Student: What is the target, and where does the binder sit on it?

Tutor: It is a DUF7674 domain-containing protein from Sphingobacterium nematocida, possibly just one domain of it. The site is mostly helical and lies near the C-terminus.

Student: The target sequence is: MGTVKMETKIKNTLMQWIPGIQPASEDESDYDLLRRLACSCMDRIHIGTDEDLQWVEDIGKVVNLLYQSGNRYTKNAIENEFLSELIREECPASLKLHMALLPRELRKEYLKVILEN

The starting design, a 94-residue minibinder, is: GSIDVEIKRKKVPYFKAIIEILFEESGFEVSLDAEYDDDDHAVVKVEAPDGILEELIILLEEAEEKKEKGKITAKVFVDVLEELLEELEEEAEN

A model of the two together, with the target as the first chain:
């Protein structure tokens, strides 16, 4: 209904704190954007340089800010898209690195997603 | 003593790794033994120092998602364990 189009809290925060991040289109959903961000994190982890891993840590901090301050919609988007994408290729051997890259609060949610799926 | 944790069989390796990592970060010993059913379920016995186990039992009884006596899910166990380990870390720093 006659709504004014505004960027979401998720998009505003991501664009403010992550250099170069932009929605793929005006109509890209928060869910799709978070999944693409997680894919980028996984690509960097696979490359594995110190710079790439630091980038992943920095992304984790931004997503953690969104998670801690977010409403149910924001929390669901992060859980269902960002965290779920991170675990797609997870195996027990990779857990130590991945648990170390995430802030403690977001890590708690990450572990819940692993144990549910 | 020990605590029995119910989990899907395919999740046992993940649960074991998570618990070992959390205890390693906190400096406590843990022993894990999995018993598998004919179904898709397993029970992991978690043995840890008595002081840790006693606190875990208290916190698990207080958790919102209680099961009948002796049945604790992996998700609840990890959530409670993380809370306890954070509390112990804070006490050590004070």
């Amino acid at each position: 209904m006659g709504t004014v189009k505004m960027e979401t809290k998720i998009k505003n925060t991501l664009m403010q704190w992550i250099p170069g991040i932009q929605p793929a289109s005006e109509d890209e959903s928060d869910y799709d954007l978070l999944r693409r961000l997680a894919c980028s994190c996984m690509d960097r982890i696979h490359i594995g340089t110190d710079e790439d891993l630091q980038w992943v840590e920095d992304i984790g901090k931004v997503v953690n800010l969104l998670y801690q301050s977010g409403n149910r919609y924001t929390k669901n988007a992060i859980e269902n898209e960002f965290l779920s994408e991170l675990i797609r290729e997870e195996c027990p051997a990779s857990l130590k690195l991945h648990m170390a890259l995430l802030p403690r609060e977001l890590r708690k949610e990450y572990l819940k997603v692993i144990l549910e799926n | 003593g020990s605590i029995d944790v119910e989990i899907k069989r395919k999740k046992v390796p993940y649960f074991k790794a998570i618990i070992e990592i959390l205890f390693e970060e906190s400096g406590f010993e843990v022993s894990l033994d999995a018993e598998y059913d004919d179904d898709d379920h397993a029970v992991v016995k978690v043995e840890a120092p008595d002081g840790i186990l006693e606190e875990l039992i208290i916190l698990l009884e207080e958790a919102e998602e209680k099961k009948e006596k002796g049945k604790i899910t992996a998700k609840v166990f990890v959530d409670v364990l993380e809370e306890l380990l954070e509390e112990l870390e804070e006490e050590a720093e004070n």

Tutor: The binder faces the site with helices 1 and 3. Every structure and outcome here is a computer prediction, not a measurement. Each step makes substitutions in the parent, the best design so far, and is compared with it.

Student: What happens with binder isoleucine 7 to serine, tyrosine 14 to alanine and valine 78 to phenylalanine?

Tutor: They are predicted to be very harmful. In helix 1, Tyr14 packs against target Glu90, Cys91, Pro92 and Ile114 and hydrogen-bonds to the Glu90 backbone; alanine only grazes that patch. Ser7, in strand 1, loses a faint contact, while Phe78, in helix 3, touches more of the target. The emptied patch may matter, but no substitution is isolated.

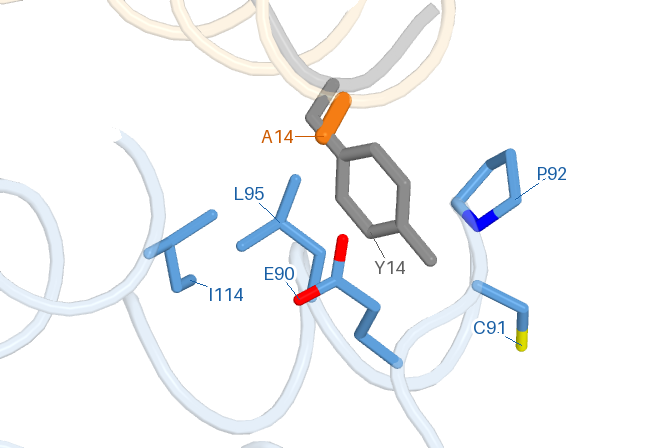
Tyrosine 14 to alanine near target Glu90, Pro92 and Ile114, with the old side chain gray, the new one orange and target residues blue. The close-ups each come from a single predicted structure, whose polar contacts are dashed; a bond that most other predictions lack is treated as absent in the text.

Student: And isoleucine 21 to tyrosine, in helix 1?

Tutor: The prediction is harmful. Isoleucine lies against target Leu95, Lys96 and Met99. Tyrosine loses Leu95, and the binder's salt bridges to Lys96 and Lys112 disappear, suggesting the ring fits poorly.

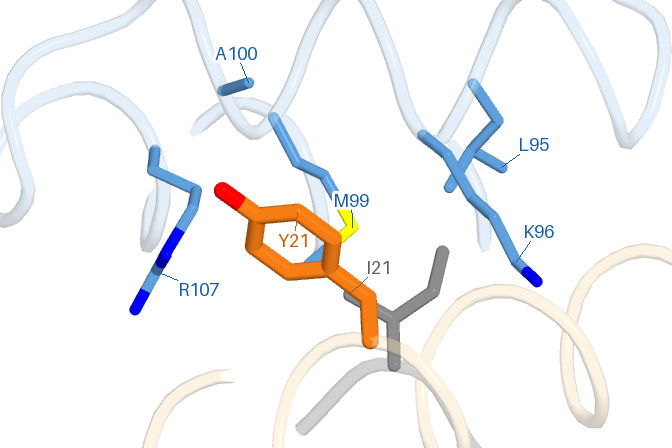
Isoleucine 21 to tyrosine beside target Leu95, Lys96 and Met99.

Student: What about lysine 10 to serine, tyrosine 14 to lysine and isoleucine 18 to tryptophan?

Tutor: This helix 1 trio is predicted to be very harmful. Lys14 loses target Cys91 and Pro92, Trp18 trades target Leu115 for Met99, and Ser10 gives up a marginal contact. Charge and bulk may both disturb the hydrophobic packing.

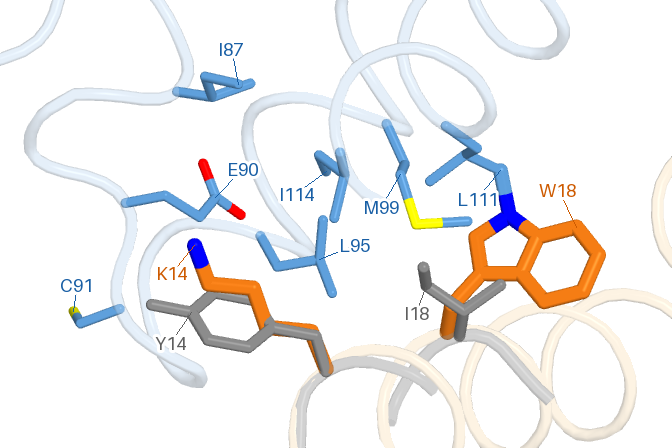
Tyrosine 14 to lysine and isoleucine 18 to tryptophan among target Cys91, Met99 and Leu111.

Student: Suppose tyrosine 14 to lysine comes with lysine 11 to tryptophan and lysine 75 to glutamine?

Tutor: Again, predicted to be very harmful. Lys14 forms a salt bridge with target Glu90 but still misses Pro92. Trp11 loses hydrogen bonds to the backbone of target Ile114 and Asn117, and Gln75 loses the bridge to target Glu116. Any of these could contribute.

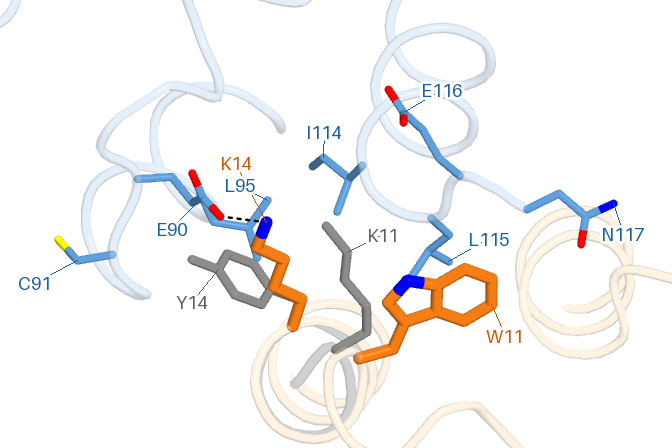
Tyrosine 14 to lysine and lysine 11 to tryptophan near target Glu90, Ile114 and Asn117.

Student: How does glutamate 89 to glutamine fare?

Tutor: It is predicted to be harmless, leaving the design about level. This helix 3 residue loses its salt bridge to target Arg104, so that bridge seems dispensable.

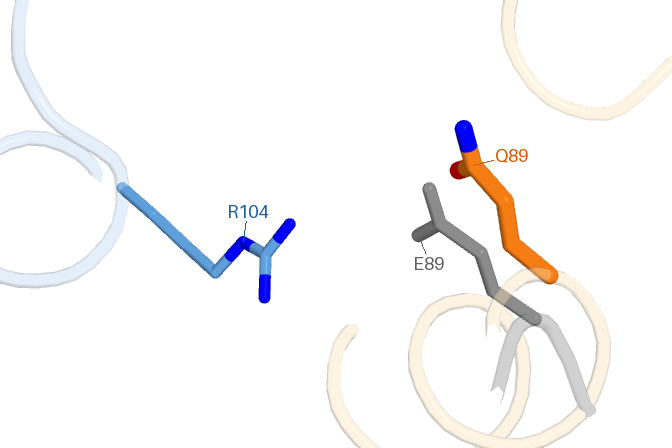
Glutamate 89 to glutamine near target Arg104.

Student: And proline 13 to alanine, isoleucine 21 to leucine and glutamate 86 to leucine?

Tutor: The set is predicted to be very harmful. Ala13 still touches target Pro92, and Leu21 keeps isoleucine's partners. Leu86, in helix 3, loses a bridge to target Lys108, but binder Asp79 gains one. The contacts don't explain so large a drop.

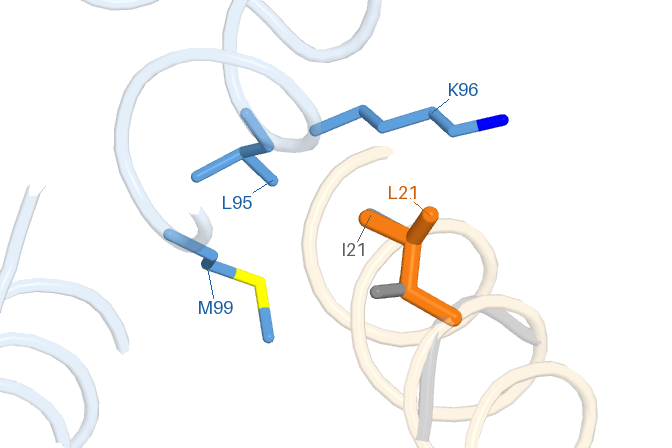
Isoleucine 21 to leucine beside target Leu95, Lys96 and Met99.

Student: What of isoleucine 18 to valine, glutamate 86 to asparagine and glutamate 89 to isoleucine?

Tutor: Harmful, by the prediction. The shorter Val18 keeps target Leu111 but no longer reaches Leu115, and bridges to target Lys108 and Arg104 go. Thinner packing is a plausible cause, though it isn't tested alone.

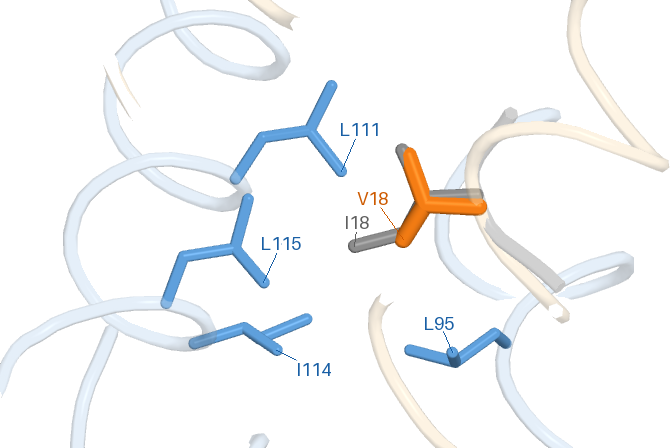
Isoleucine 18 to valine near target Leu111 and Leu115.

Student: And aspartate 79 to glutamate, in helix 3?

Tutor: That is predicted to be harmless, with no real change. Either acid packs against target Lys112 and pairs with its charge.

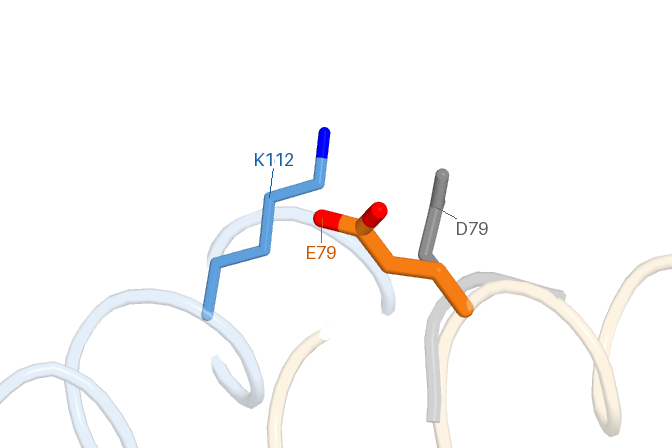
Aspartate 79 to glutamate beside target Lys112.

Student: What does glutamate 86 to tyrosine do?

Tutor: The prediction is harmless, with no gain either. Tyrosine still leans on target Arg104. It loses the bridge to target Lys108, but binder Asp79 and Glu83 pair with that lysine, perhaps compensating.

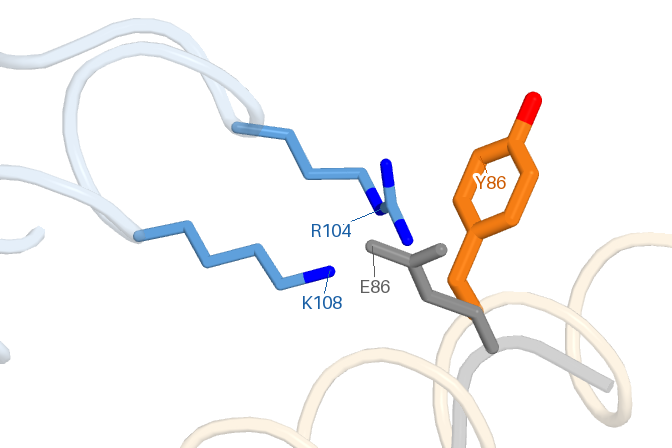
Glutamate 86 to tyrosine near target Arg104 and Lys108.

Student: How about lysine 75 to valine, in helix 3?

Tutor: It is predicted to be helpful, and this design becomes the parent. Lysine packs on target Lys112 and Glu116, bridging to the latter. Valine gives up the bridge and settles against Leu115 and Glu116. A compact hydrophobic group against that leucine seems worth more than the charge pair.

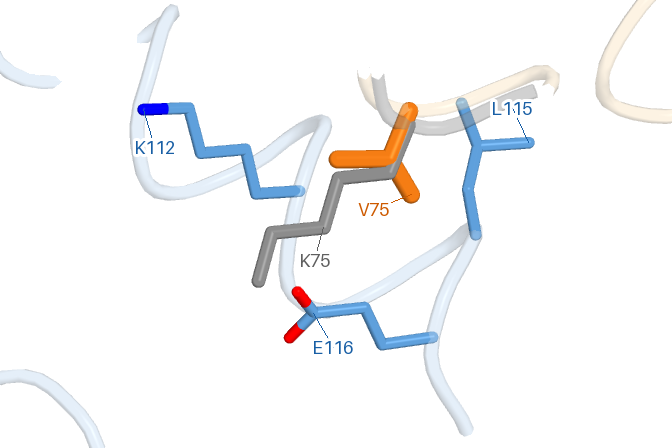
Lysine 75 to valine beside target Lys112, Leu115 and Glu116.

Student: And tyrosine 14 to methionine, isoleucine 18 to methionine and glutamate 83 to aspartate?

Tutor: Together they are predicted to be helpful, and all join Val75 in the parent. Met14 loses tyrosine's hydrogen bond but keeps its packing partners and adds target Leu95. Met18 trades target Leu95 and Met99 for Ile114, keeping Leu111 and Leu115. In helix 3, Asp83 bridges to target Lys108, where glutamate has no lasting contact. Flexible methionines may suit this hydrophobic surface, but the credit can't be divided.

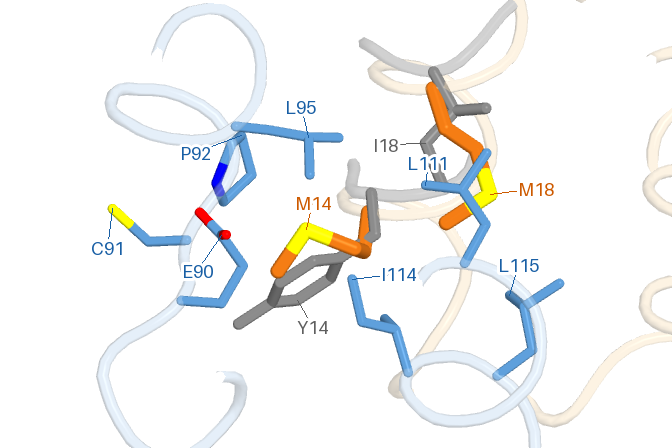
Tyrosine 14 to methionine and isoleucine 18 to methionine among target Pro92, Leu95, Ile114 and Leu115.

Student: What about phenylalanine 15 to tryptophan, aspartate 83 to arginine and glutamate 86 to leucine?

Tutor: That combination is predicted to be very harmful. Arg83 loses the bridge to target Lys108, and Leu86 only brushes target Arg104. Trp15, in helix 1, keeps target Leu115, but its neighbours lose packing. Trading acids away beside a positive patch may hurt, as may the larger ring.

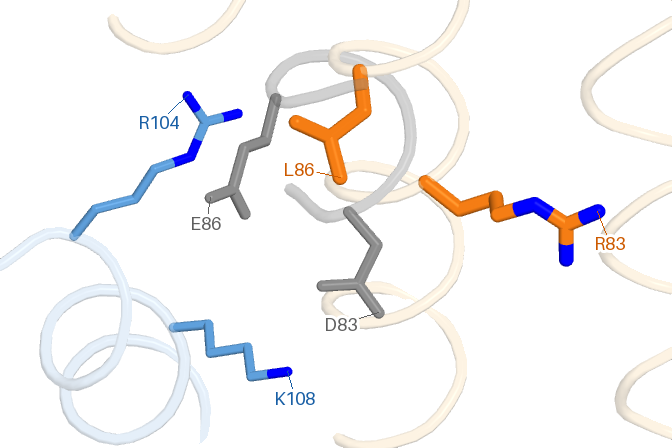
Glutamate 86 to leucine and aspartate 83 to arginine near target Arg104 and Lys108.

Student: And leucine 85 to glycine, in helix 3?

Tutor: Predicted to be harmless, about even with the parent. Glycine can weaken a helix, but both residues merely skim target Arg104, so there is little contact to lose.

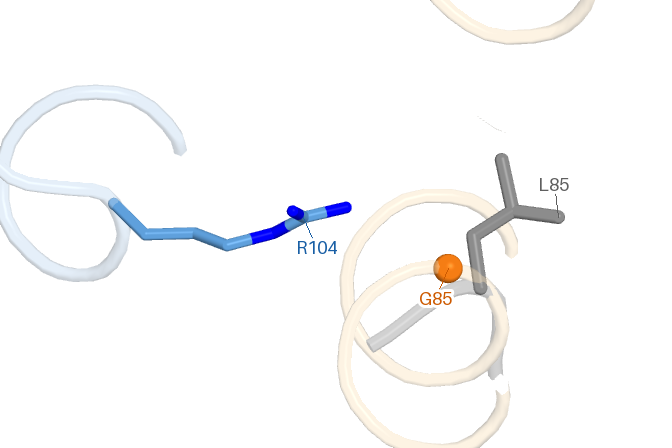
Leucine 85 to glycine near target Arg104.

Student: How does alanine 17 to lysine do, in helix 1?

Tutor: This is predicted to be harmless. Lysine keeps target Pro92 and also reaches Leu95, without apparent benefit.

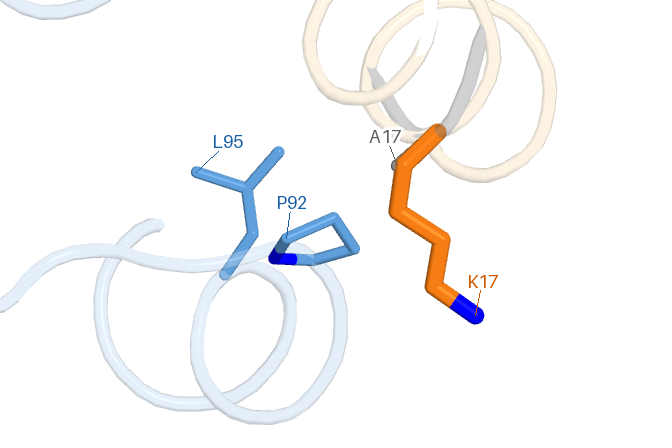
Alanine 17 to lysine beside target Pro92 and Leu95.

Student: What about glutamate 82 to valine, in helix 3?

Tutor: The prediction is harmless, essentially unchanged. Valine keeps target Lys108 but loses Leu111 and the bridges to Arg104 and Arg107. Other binder acids nearby may make those bridges redundant.

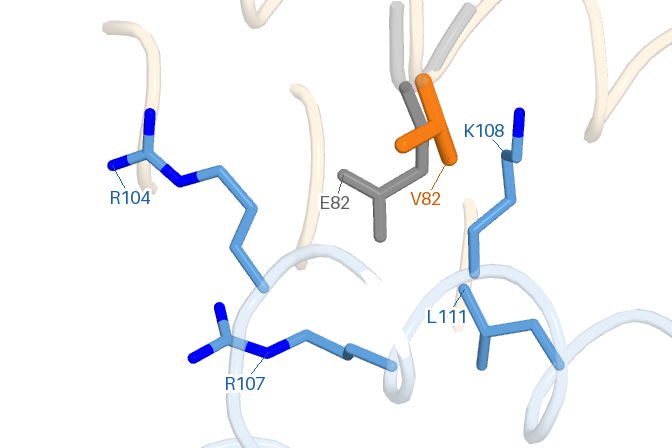
Glutamate 82 to valine among target Arg104, Arg107, Lys108 and Leu111.

Student: And glutamate 24 to aspartate, in helix 1?

Tutor: It is predicted to be harmless, a neutral swap. The shorter acid hardly reaches target Lys96, so the lost bridge appears to add little.

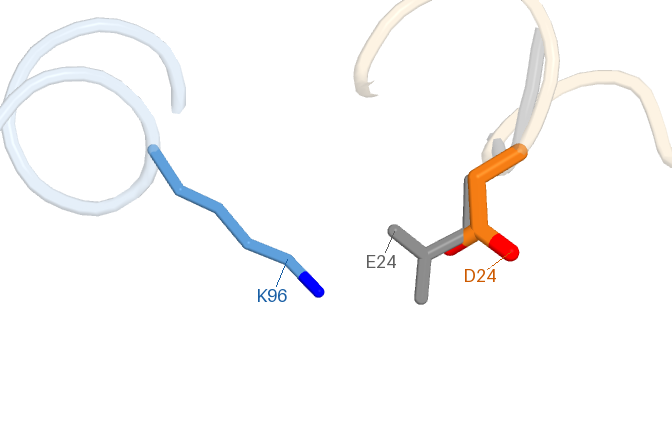
Glutamate 24 to aspartate near target Lys96.

Student: What does phenylalanine 15 to valine do?

Tutor: That is predicted to be harmful. Phenylalanine rests on target Leu115, which valine scarcely reaches. Binder Lys11 also loses packing and shifts a backbone hydrogen bond from target Ile114 to Leu115. The ring probably helps seat this end of the helix.

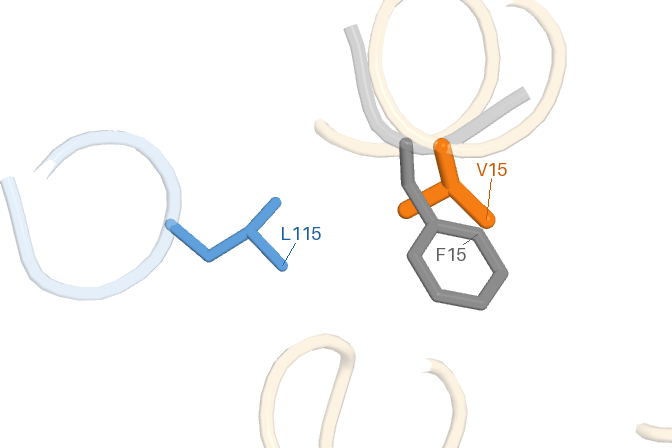
Phenylalanine 15 to valine beside target Leu115.

Student: Which design is best overall?

Tutor: The one carrying Met14, Met18, Val75 and Asp83. It is predicted to bind better than the start, with a confidently modelled interface.

Its sequence is: GSIDVEIKRKKVPMFKAMIEILFEESGFEVSLDAEYDDDDHAVVKVEAPDGILEELIILLEEAEEKKEKGKITAVVFVDVLEDLLEELEEEAEN

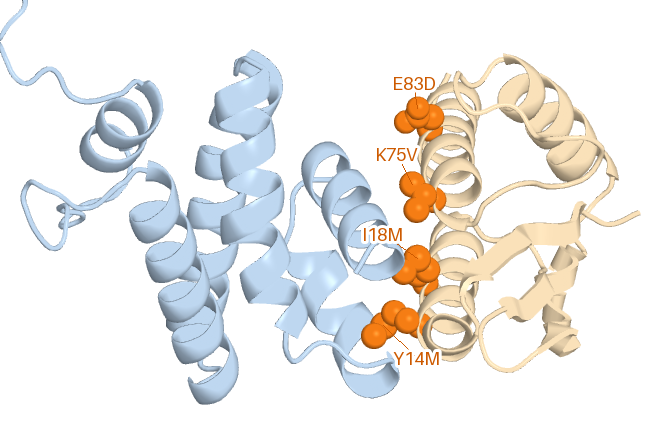
The final complex, with the target pale blue, the binder pale orange and side chains that differ from the start as orange spheres.

Student: So what does this target want from a binder?

Tutor: The predictions favor hydrophobic cover over target Pro92, Leu95, Met99, Leu111, Ile114 and Leu115. On the binder, that means methionines at 14 and 18, phenylalanine at 15, isoleucine at 21 and valines at 75 and 78. Single substitutions support the choices at 15, 21 and 75; the rest is inferred from combinations. Binder Lys11 also hydrogen-bonds to the backbone at the target's C-terminus.

Around that core, they favor acids facing target Arg104, Arg107, Lys108 and Lys112, though the bridges from binder 24, 82, 86 and 89 each look expendable, and positions 17 and 85 tolerate change.

They disfavor valine at binder 15 and tyrosine at 21. Less certainly, since these appear only in combinations, they argue against alanine or lysine at 14, valine or tryptophan at 18, arginine at 83 and leucine at 86.